# A nanobody against bacterial methionine–tRNA ligase

The target, from bacterial methionine–tRNA ligase: MSNDLPKQAETRSAAETLSPSVDSSEIVNAGTPAIQAAAQQADEQIDIELFGRVKLRVGQIESAEKIEKSKKLLKLQVNLGPTYGKRQILAGISQFYQPEELVGRKIVVVANLKPAKLMGEESQGMLLAASNQDLSVLNLVDPGQDLEVGSEVR

The starting nanobody: QVQLQESGGGSVQAGGSLTLSCAASGYTSSILAIGWFRQAPGKENEGVAAIDWDGGSTTYADSVKGRFTISRDNAKDTVYLRMNSLKPEDTAIYYCASATLENKGGPFYTYWGQGTQVTVSS

Predicted structure:
Amino acid sequence: MSNDLPKQAETRSAAETLSPSVDSSEIVNAGTPAIQAAAQQADEQIDIELFGRVKLRVGQIESAEKIEKSKKLLKLQVNLGPTYGKRQILAGISQFYQPEELVGRKIVVVANLKPAKLMGEESQGMLLAASNQDLSVLNLVDPGQDLEVGSEVR
Amino acid sequence: QVQLQESGGGSVQAGGSLTLSCAASGYTSSILAIGWFRQAPGKENEGVAAIDWDGGSTTYADSVKGRFTISRDNAKDTVYLRMNSLKPEDTAIYYCASATLENKGGPFYTYWGQGTQVTVSS
Repeated sequence: MSNDLPKQAETRSAAETLSPSVDSSEIVNAGTPAIQAAAQQADEQIDIELFGRVKLRVGQIESAEKIEKSKKLLKLQVNLGPTYGKRQILAGISQFYQPEELVGRKIVVVANLKPAKLMGEESQGMLLAASNQDLSVLNLVDPGQDLEVGSEVR
Repeated sequence: QVQLQESGGGSVQAGGSLTLSCAASGYTSSILAIGWFRQAPGKENEGVAAIDWDGGSTTYADSVKGRFTISRDNAKDTVYLRMNSLKPEDTAIYYCASATLENKGGPFYTYWGQGTQVTVSS
């Protein structure tokens, strides 16, 4: 397995082959995260345009496996349909689901997140799951069985 | 819900060593992994090292393999980055960040520390 480090999902990285343009937005991210966390205790309303920028799709899990030496992460291969294709997604659900029970399930995926790396693996999206506060119960958000893979979720 | 505080930065001559600390507080049972990232002036933010919170598995950037070691003190919610054989190109602001179960569908680093400066001269 490659020993490459995960990249921050919100920041494009020039590490190796992803040399996108770099601007001062990287510095702004670096200067705000901890202070902004305290401000996030107050929920605020958003408008529909902000929500509309998040692209959600029905995906189908084609394979799932544990990541070596990770107790919480699974590596999923997910089909998002002809527009978005097949994606690798890492998900913190290993303590709630065995890989075998996931194959064939339809899930809801955030399709337009920047990729992230963790434990030498890339994640090209995020599935939606619901849980209680102490994380004793977690359920994948289920779009139903009768929707075509790649269908929009709104 | 997770707060991170870096410490241990400073100035050192090339070939020297520093150890950075990342102290986590708040809802630390939700942490999946802690990563160290760095940003030099005019450069992109890059991942340096990461450690799985529970299993101890580690990952390193090629540029730091063999020189840097990330570890966690199991009795404390603190992650360390031991940096040996430092080079001028290691000069940067270093940040720790956490990926948490709050983003259960992916390992995205959402909680960040304020950063600590490392300067390597000569």

The site has a lysine-rich loop around the target's Lys69 and Lys72, which meets the nanobody's CDR1 and CDR2. CDR3 covers a largely hydrophobic surface including the target's Leu90, Leu113, Leu118 and Met126. Numbering is sequential along each chain, with no antibody scheme applied.

Nothing here is measured; all structures and effects are predicted. Each mutant is built on and compared with the best design so far, called the template.

## The CDR3 loop

Is Gly105→Val a gain, a loss or neutral for binding? A large predicted gain. This CDR3 glycine only grazes the target, whereas valine rests against the target's Ile93 and Leu127 and forms a backbone hydrogen bond with its Gly92. The nanobody repositions, adding contacts through CDR1 and CDR2. Covering hydrophobic surface probably helps, and this mutant becomes the template.

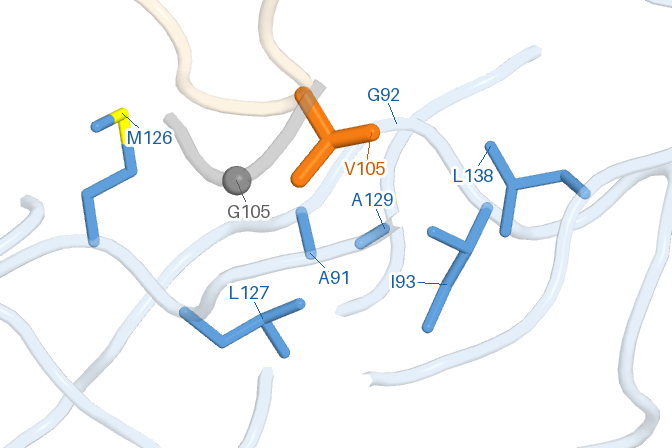
Gly105→Val near the target's Gly92, Ile93 and Leu127, with the old side chain gray, the new one orange and target residues blue. In every panel, a dashed line is a polar contact in that particular model; the description keeps to bonds found in a majority of the models.

Does Phe108→Arg strengthen, weaken or preserve binding? It weakens it, by this estimate. Arginine keeps phenylalanine's contacts with the target's Leu113 and Ala116, drops Met126, and hydrogen-bonds to Lys114 and Ser123. However, the nanobody moves, and its Leu32 and Ala33 leave the target's Leu118. The new bonds apparently don't repay the lost packing.

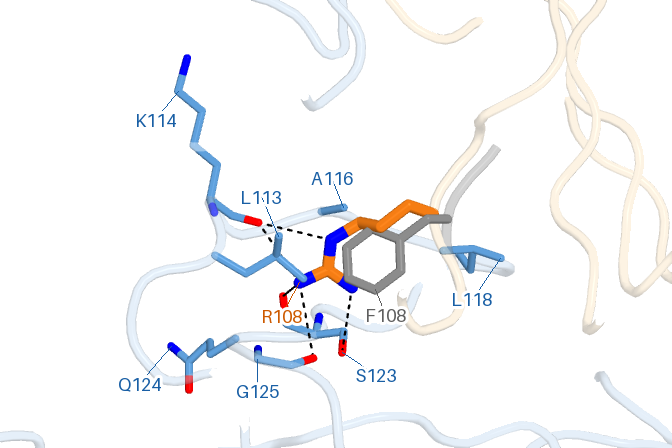
Phe108→Arg near the target's Leu113, Lys114, Ala116 and Ser123.

## CDR2 and the middle of CDR3

Does Thr58→Ser/Pro107→Ile affect binding? It seems to: predicted binding falls sharply. In the template, Thr58 in CDR2 makes a backbone hydrogen bond to the target's Lys69, while Pro107 nestles among its Leu73, Leu90, Leu118 and Ser123. The mutant cannot be placed reliably, and the two effects cannot be separated.

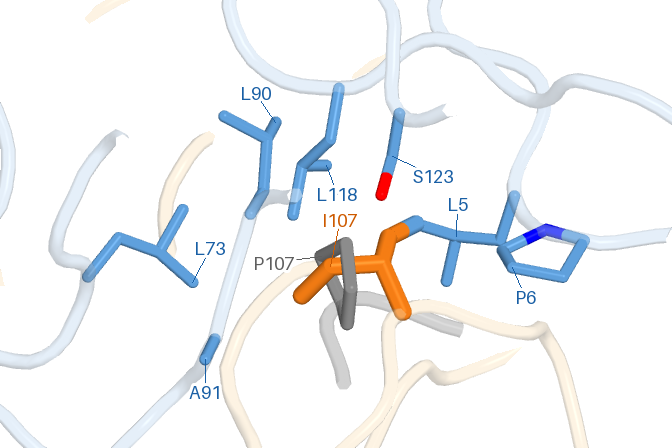
Pro107→Ile near the target's Leu73, Leu90 and Leu118.

Would Asp52→Ser make a stronger or weaker candidate? Much weaker, the prediction says, with no dependable binding arrangement. This CDR2 aspartate hydrogen-bonds to the target's Ser70 and the backbone of Lys71. Serine is shorter and uncharged, so probably suits this positive loop less well.

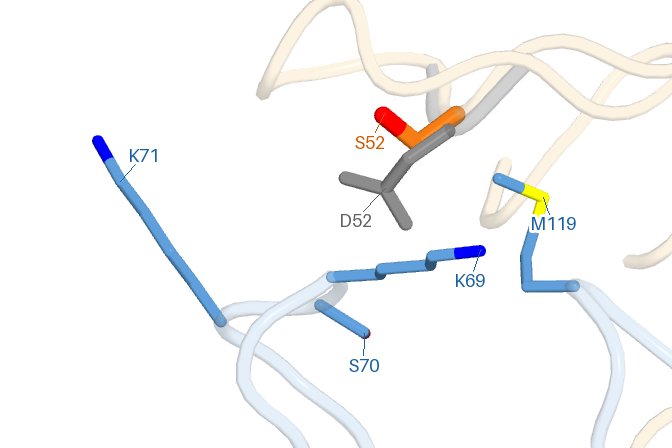
Asp52→Ser near the target's Lys69, Ser70, Lys71 and Met119.

Is Leu101→Gly/Pro107→Asp a gain, a loss or neutral? A large predicted loss, leaving the docking uncertain. Glycine removes a CDR3 side chain that touches the target's Gly92 and Leu135, and aspartate puts a charge where proline meets leucines. Either could be costly.

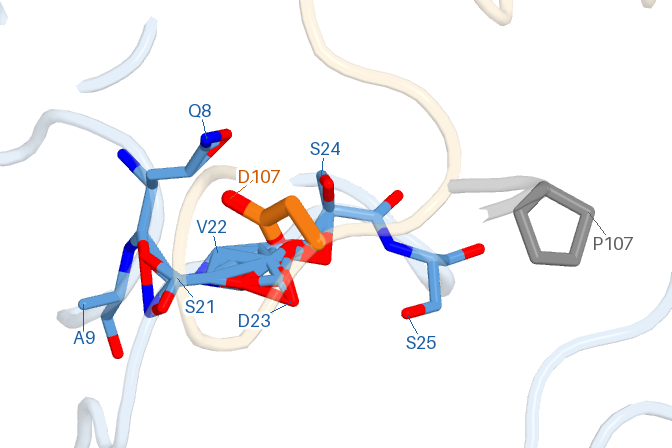
Pro107→Asp, laid onto the template's pose, with the target's Gln8, Ala9 and Ser21 through Ser25.

What is the best estimate for Gly106→Val? It weakens predicted binding greatly. Glycine skims the target's Leu90 and Met126. Valine makes firmer contact with Met126, but the nanobody shifts, its Leu32 losing the target's Leu73 and Leu118, and its Ala33 losing Leu118 too. This part of CDR3 may need glycine's small size or flexibility.

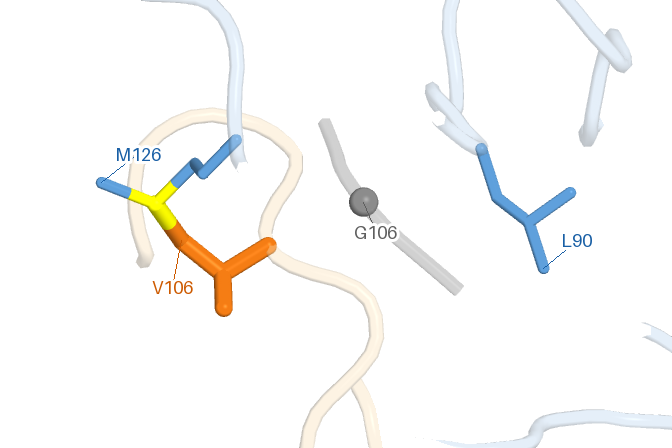
Gly106→Val beside the target's Leu90 and Met126.

## Around the target's leucines and lysines

Does Leu32→Asp/Leu101→Arg change binding? It seems to: predicted binding is far poorer, with no convincing placement. Leu32 in CDR1 lies against the target's Lys72, Leu73 and Leu118, and Leu101 against its Leu135. Both mutations bring charges to largely greasy contacts, a plausible shared cause.

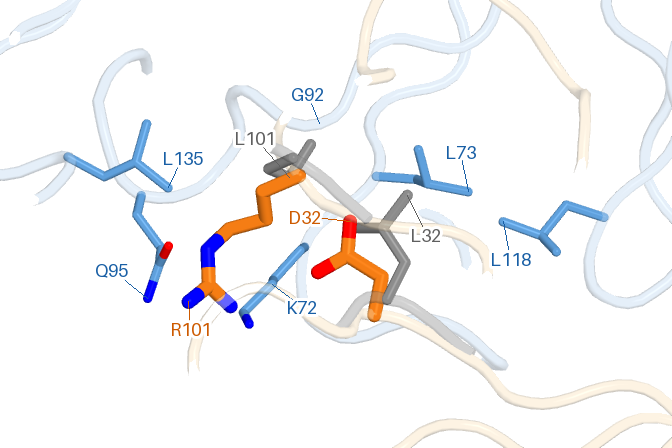
Leu32→Asp/Leu101→Arg, laid onto the template's pose, near the target's Lys72, Leu73, Leu118 and Leu135.

Would Pro107→Val be stronger or weaker? Far weaker, by prediction, and its position on the target is unresolved. Valine is similar in size and should suit the target's Leu73, Leu90 and Leu118. Hydrophobicity alone therefore seems insufficient: proline's ring may hold CDR3 in shape.

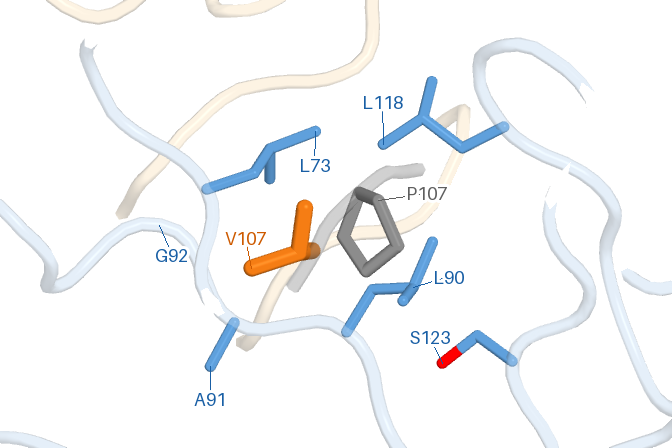
Pro107→Val among the target's Leu73, Leu90, Leu118 and Ser123.

Is Ser30→Thr/Ile51→Leu/Leu101→Phe a gain, a loss or neutral? A large predicted loss, without a trustworthy complex. Ser30 in CDR1 and Ile51 in CDR2 only brush the target's Lys72 and Met119, respectively. Phenylalanine might crowd the spot Leu101 fills beside the target's Leu135, but no mutation is isolated.

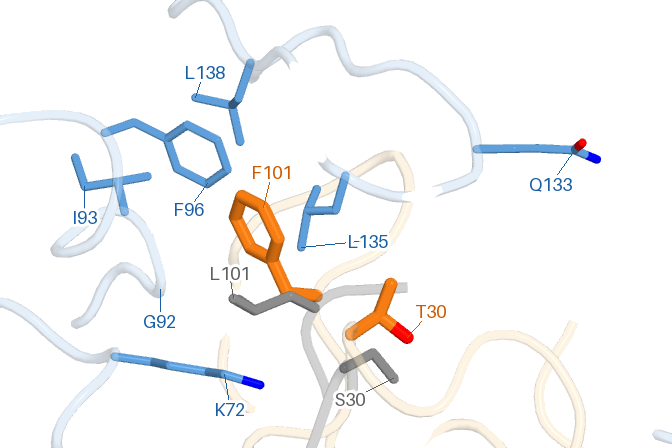
Leu101→Phe and Ser30→Thr with the target's Lys72, Gly92 and Leu135.

Does Leu32→Arg/Ala33→Gly/Tyr109→His strengthen, weaken or preserve binding? It weakens it greatly, by this estimate, and no clear docking emerges. All three original residues, from CDR1 and CDR3, touch the target's Leu118. Making them smaller or more polar probably erodes that hydrophobic cluster.

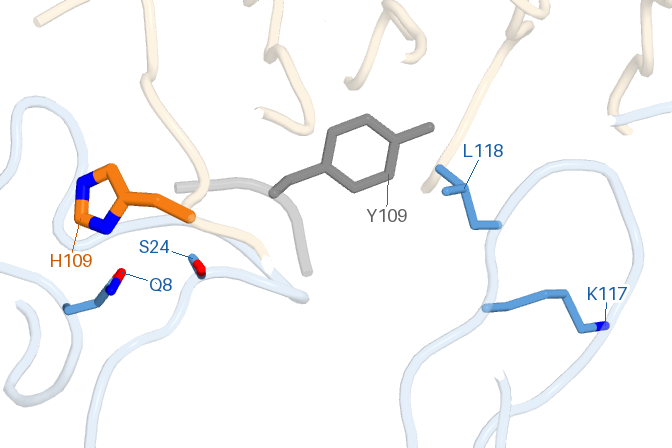
Tyr109→His, laid onto the template's pose, near the target's Lys117 and Leu118.

Does Asp52→Glu affect binding? It seems to: predicted binding drops steeply. Glutamate still touches the target's Ser70 and Met119 but loses aspartate's hydrogen bonds to Ser70 and Lys71. The nanobody shifts, breaking Thr58's bond to the target's Lys69. Taken with the serine mutant, this suggests that position 52 needs aspartate's exact reach, and that charge alone is not enough.

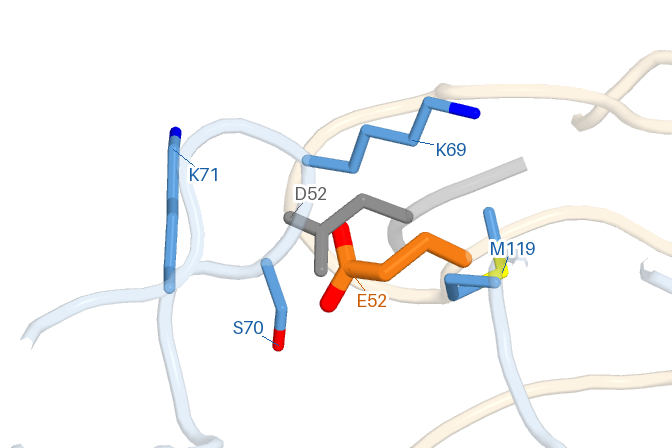
Asp52→Glu near the target's Lys69, Ser70, Lys71 and Met119.

Would Ile31→Gln/Tyr111→Arg be stronger or weaker? Stronger, the prediction suggests. Position 31 in CDR1 keeps its backbone hydrogen bond to the target's Lys72, and position 111 in CDR3 has no lasting contact before or after. The nanobody resettles, losing bonds from Tyr27 to the target's Gln133 and from Asp52 to its Ser70. The contacts don't explain the improvement, but this is the new template.

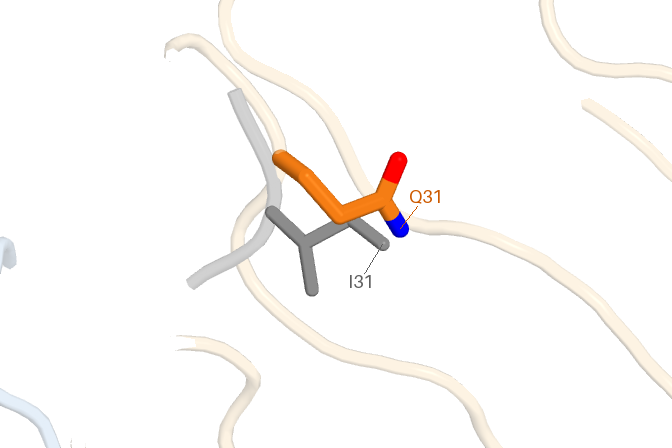
Ile31→Gln, with no target residue close enough to be drawn.

## CDR3 and the target's backbone

Is Lys104→Pro/Val105→Gly/Phe108→Arg a gain, a loss or neutral? A large predicted gain. Position 104 leaves the target's Met126 for Leu138 and takes over valine's backbone hydrogen bond with Gly92. Gly105 now pairs with the backbone of the target's Leu127. Arg108 retains the target's Leu113 and Ala116 while bonding to its Lys114 backbone.

The nanobody shifts, and its Leu32, Ala33 and Ala99 lose their hold on the target's Leu118. Since Arg108 alone fares worse on an earlier template, and Val105 previously beats glycine, the mutations probably cooperate to reseat the loop. All three carry forward.

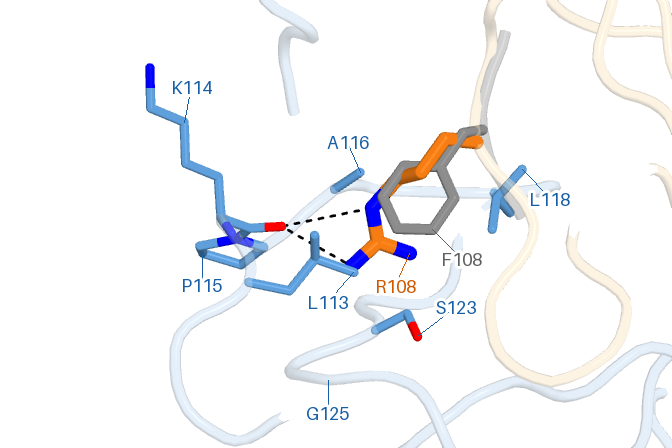
Phe108→Arg near the target's Leu113, Lys114 and Ala116.

What is the best estimate for Gly105→Val/Pro107→Arg/Arg111→Tyr? Much weaker predicted binding, with no reliable placement. The mutations alter the glycine bonded to the target's Leu127, the proline touching its Leu73, and a position without steady contact. Losing proline fits earlier results, though its share is unknown.

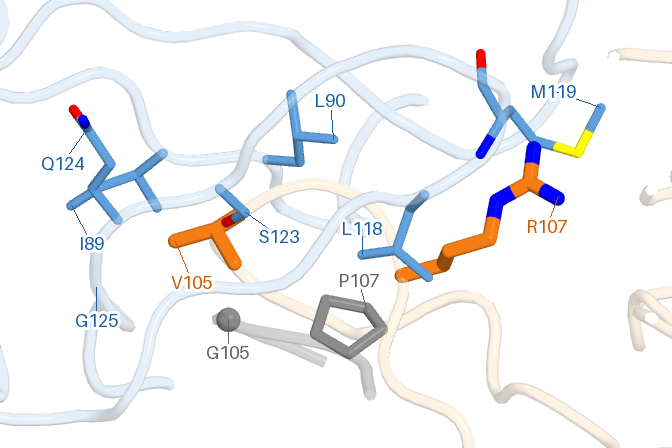
Gly105→Val and Pro107→Arg, laid onto the template's pose, near the target's Leu90, Leu118 and Ser123.

Does Ala99→Pro/Asn103→Asp/Arg108→Tyr change binding? It seems to: predicted binding is far worse and the docking doubtful. In the template, Ala99 grazes the target's Leu118, Asn103 touches Met126, and Arg108 bonds to Lys114. A stiffer backbone, a new charge or the loss of arginine could each disturb CDR3.

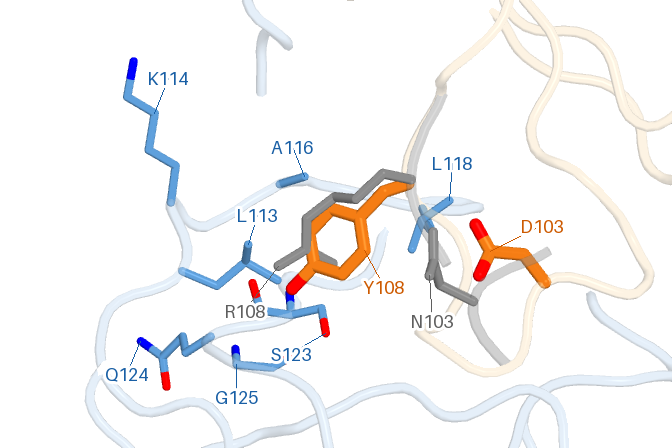
Arg108→Tyr and Asn103→Asp, laid onto the template's pose, near the target's Leu113, Lys114 and Ala116.

Would Ser29→Asp/Arg108→Ser be stronger or weaker? Weaker, by prediction. Position 29 in CDR1 keeps its backbone bond to the target's Lys72, but Ser108 loses the target's Leu113 and Lys114 and hardly reaches Ala116. As the nanobody moves, Thr59 leaves the target's Lys69 and Pro107 leaves Leu73. The shortened side chain at 108 is the likelier cause.

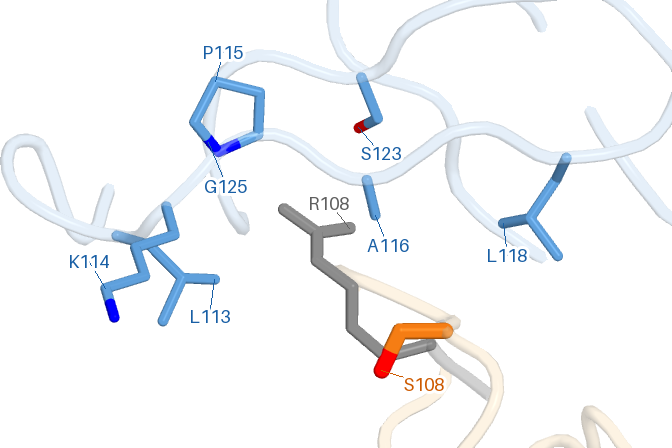
Arg108→Ser near the target's Leu113, Lys114 and Ala116.

Is Gly105→Val/Arg108→Pro/Arg111→Tyr a gain, a loss or neutral? A large predicted loss. Valine touches the target's Met126 and Leu127 but lacks glycine's backbone bond. Pro108 gives up arginine's contacts, merely brushing the target's Ala116, and position 111 still makes no steady contact. The shifted nanobody gains the target's Met119 through Ala33 but loses its Leu73 and Leu138. Valine's earlier benefit may depend on its neighbours.

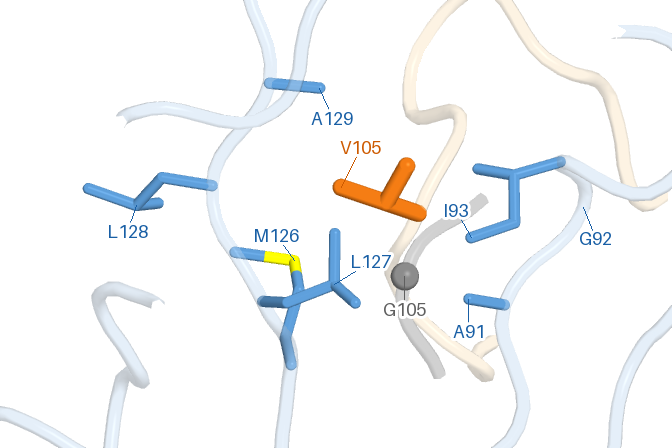
Gly105→Val near the target's Gly92, Met126 and Leu127.

Does Pro107→Glu/Arg111→Lys strengthen, weaken or preserve binding? It weakens it, by this estimate. Glutamate trades the target's Leu73 for Ala91 and a hydrogen bond to the Gly92 backbone, while Pro104 loses its own bond there. Leu101 picks up the target's Lys72. Position 111 stays out of steady contact, so losing proline is the more plausible explanation.

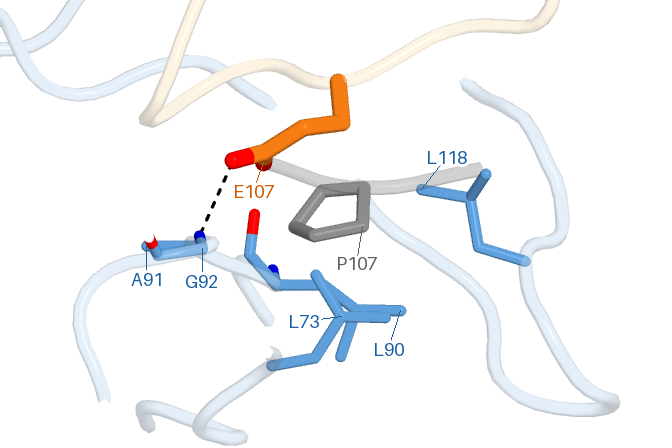
Pro107→Glu near the target's Leu73, Ala91 and Gly92.

## The whole interface

The best design carries Ile31→Gln/Lys104→Pro/Phe108→Arg/Tyr111→Arg, with position 105 back at glycine. It is predicted to bind far better than the starting nanobody, through a confidently modelled interface.

Its sequence: QVQLQESGGGSVQAGGSLTLSCAASGYTSSQLAIGWFRQAPGKENEGVAAIDWDGGSTTYADSVKGRFTISRDNAKDTVYLRMNSLKPEDTAIYYCASATLENPGGPRYTRWGQGTQVTVSS

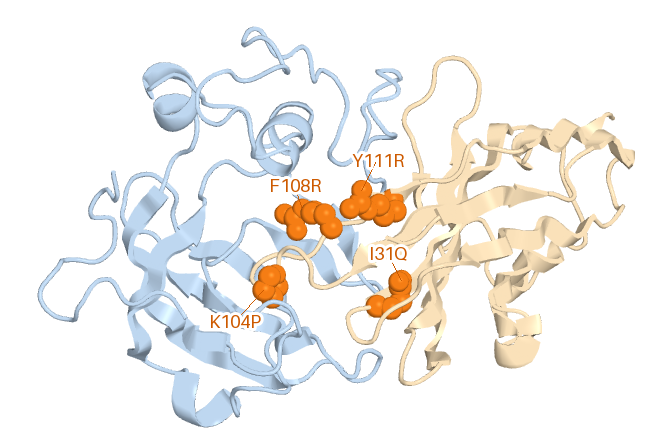
The final complex, with the target pale blue, the nanobody pale orange and side chains that differ from the start as orange spheres.

At the target's lysine-rich loop, the predictions favor the nanobody's short, acidic Asp52 over serine or glutamate. It is supported by Asp54's salt bridge to the target's Lys72 and by backbone bonds from nanobody positions 29, 31 and 58.

In CDR3, they favor Pro104 and Gly105 bonding to the backbone of the target's Gly92 and Leu127, together with a long Arg108 that spans the target's Leu113 and Ala116 to reach Lys114. These are best treated as a set. Gly106 is best left small and Pro107 left intact, as every mutant replacing either fares worse.

The nanobody's Leu32, Leu101 and Tyr109 provide hydrophobic cover for the target's Leu73, Leu135 and Leu118, respectively, though they are only ever mutated in combinations. The predictions argue against putting charges at these contacts, shortening residue 108, or adding a local contact that pulls the rest of the nanobody out of place.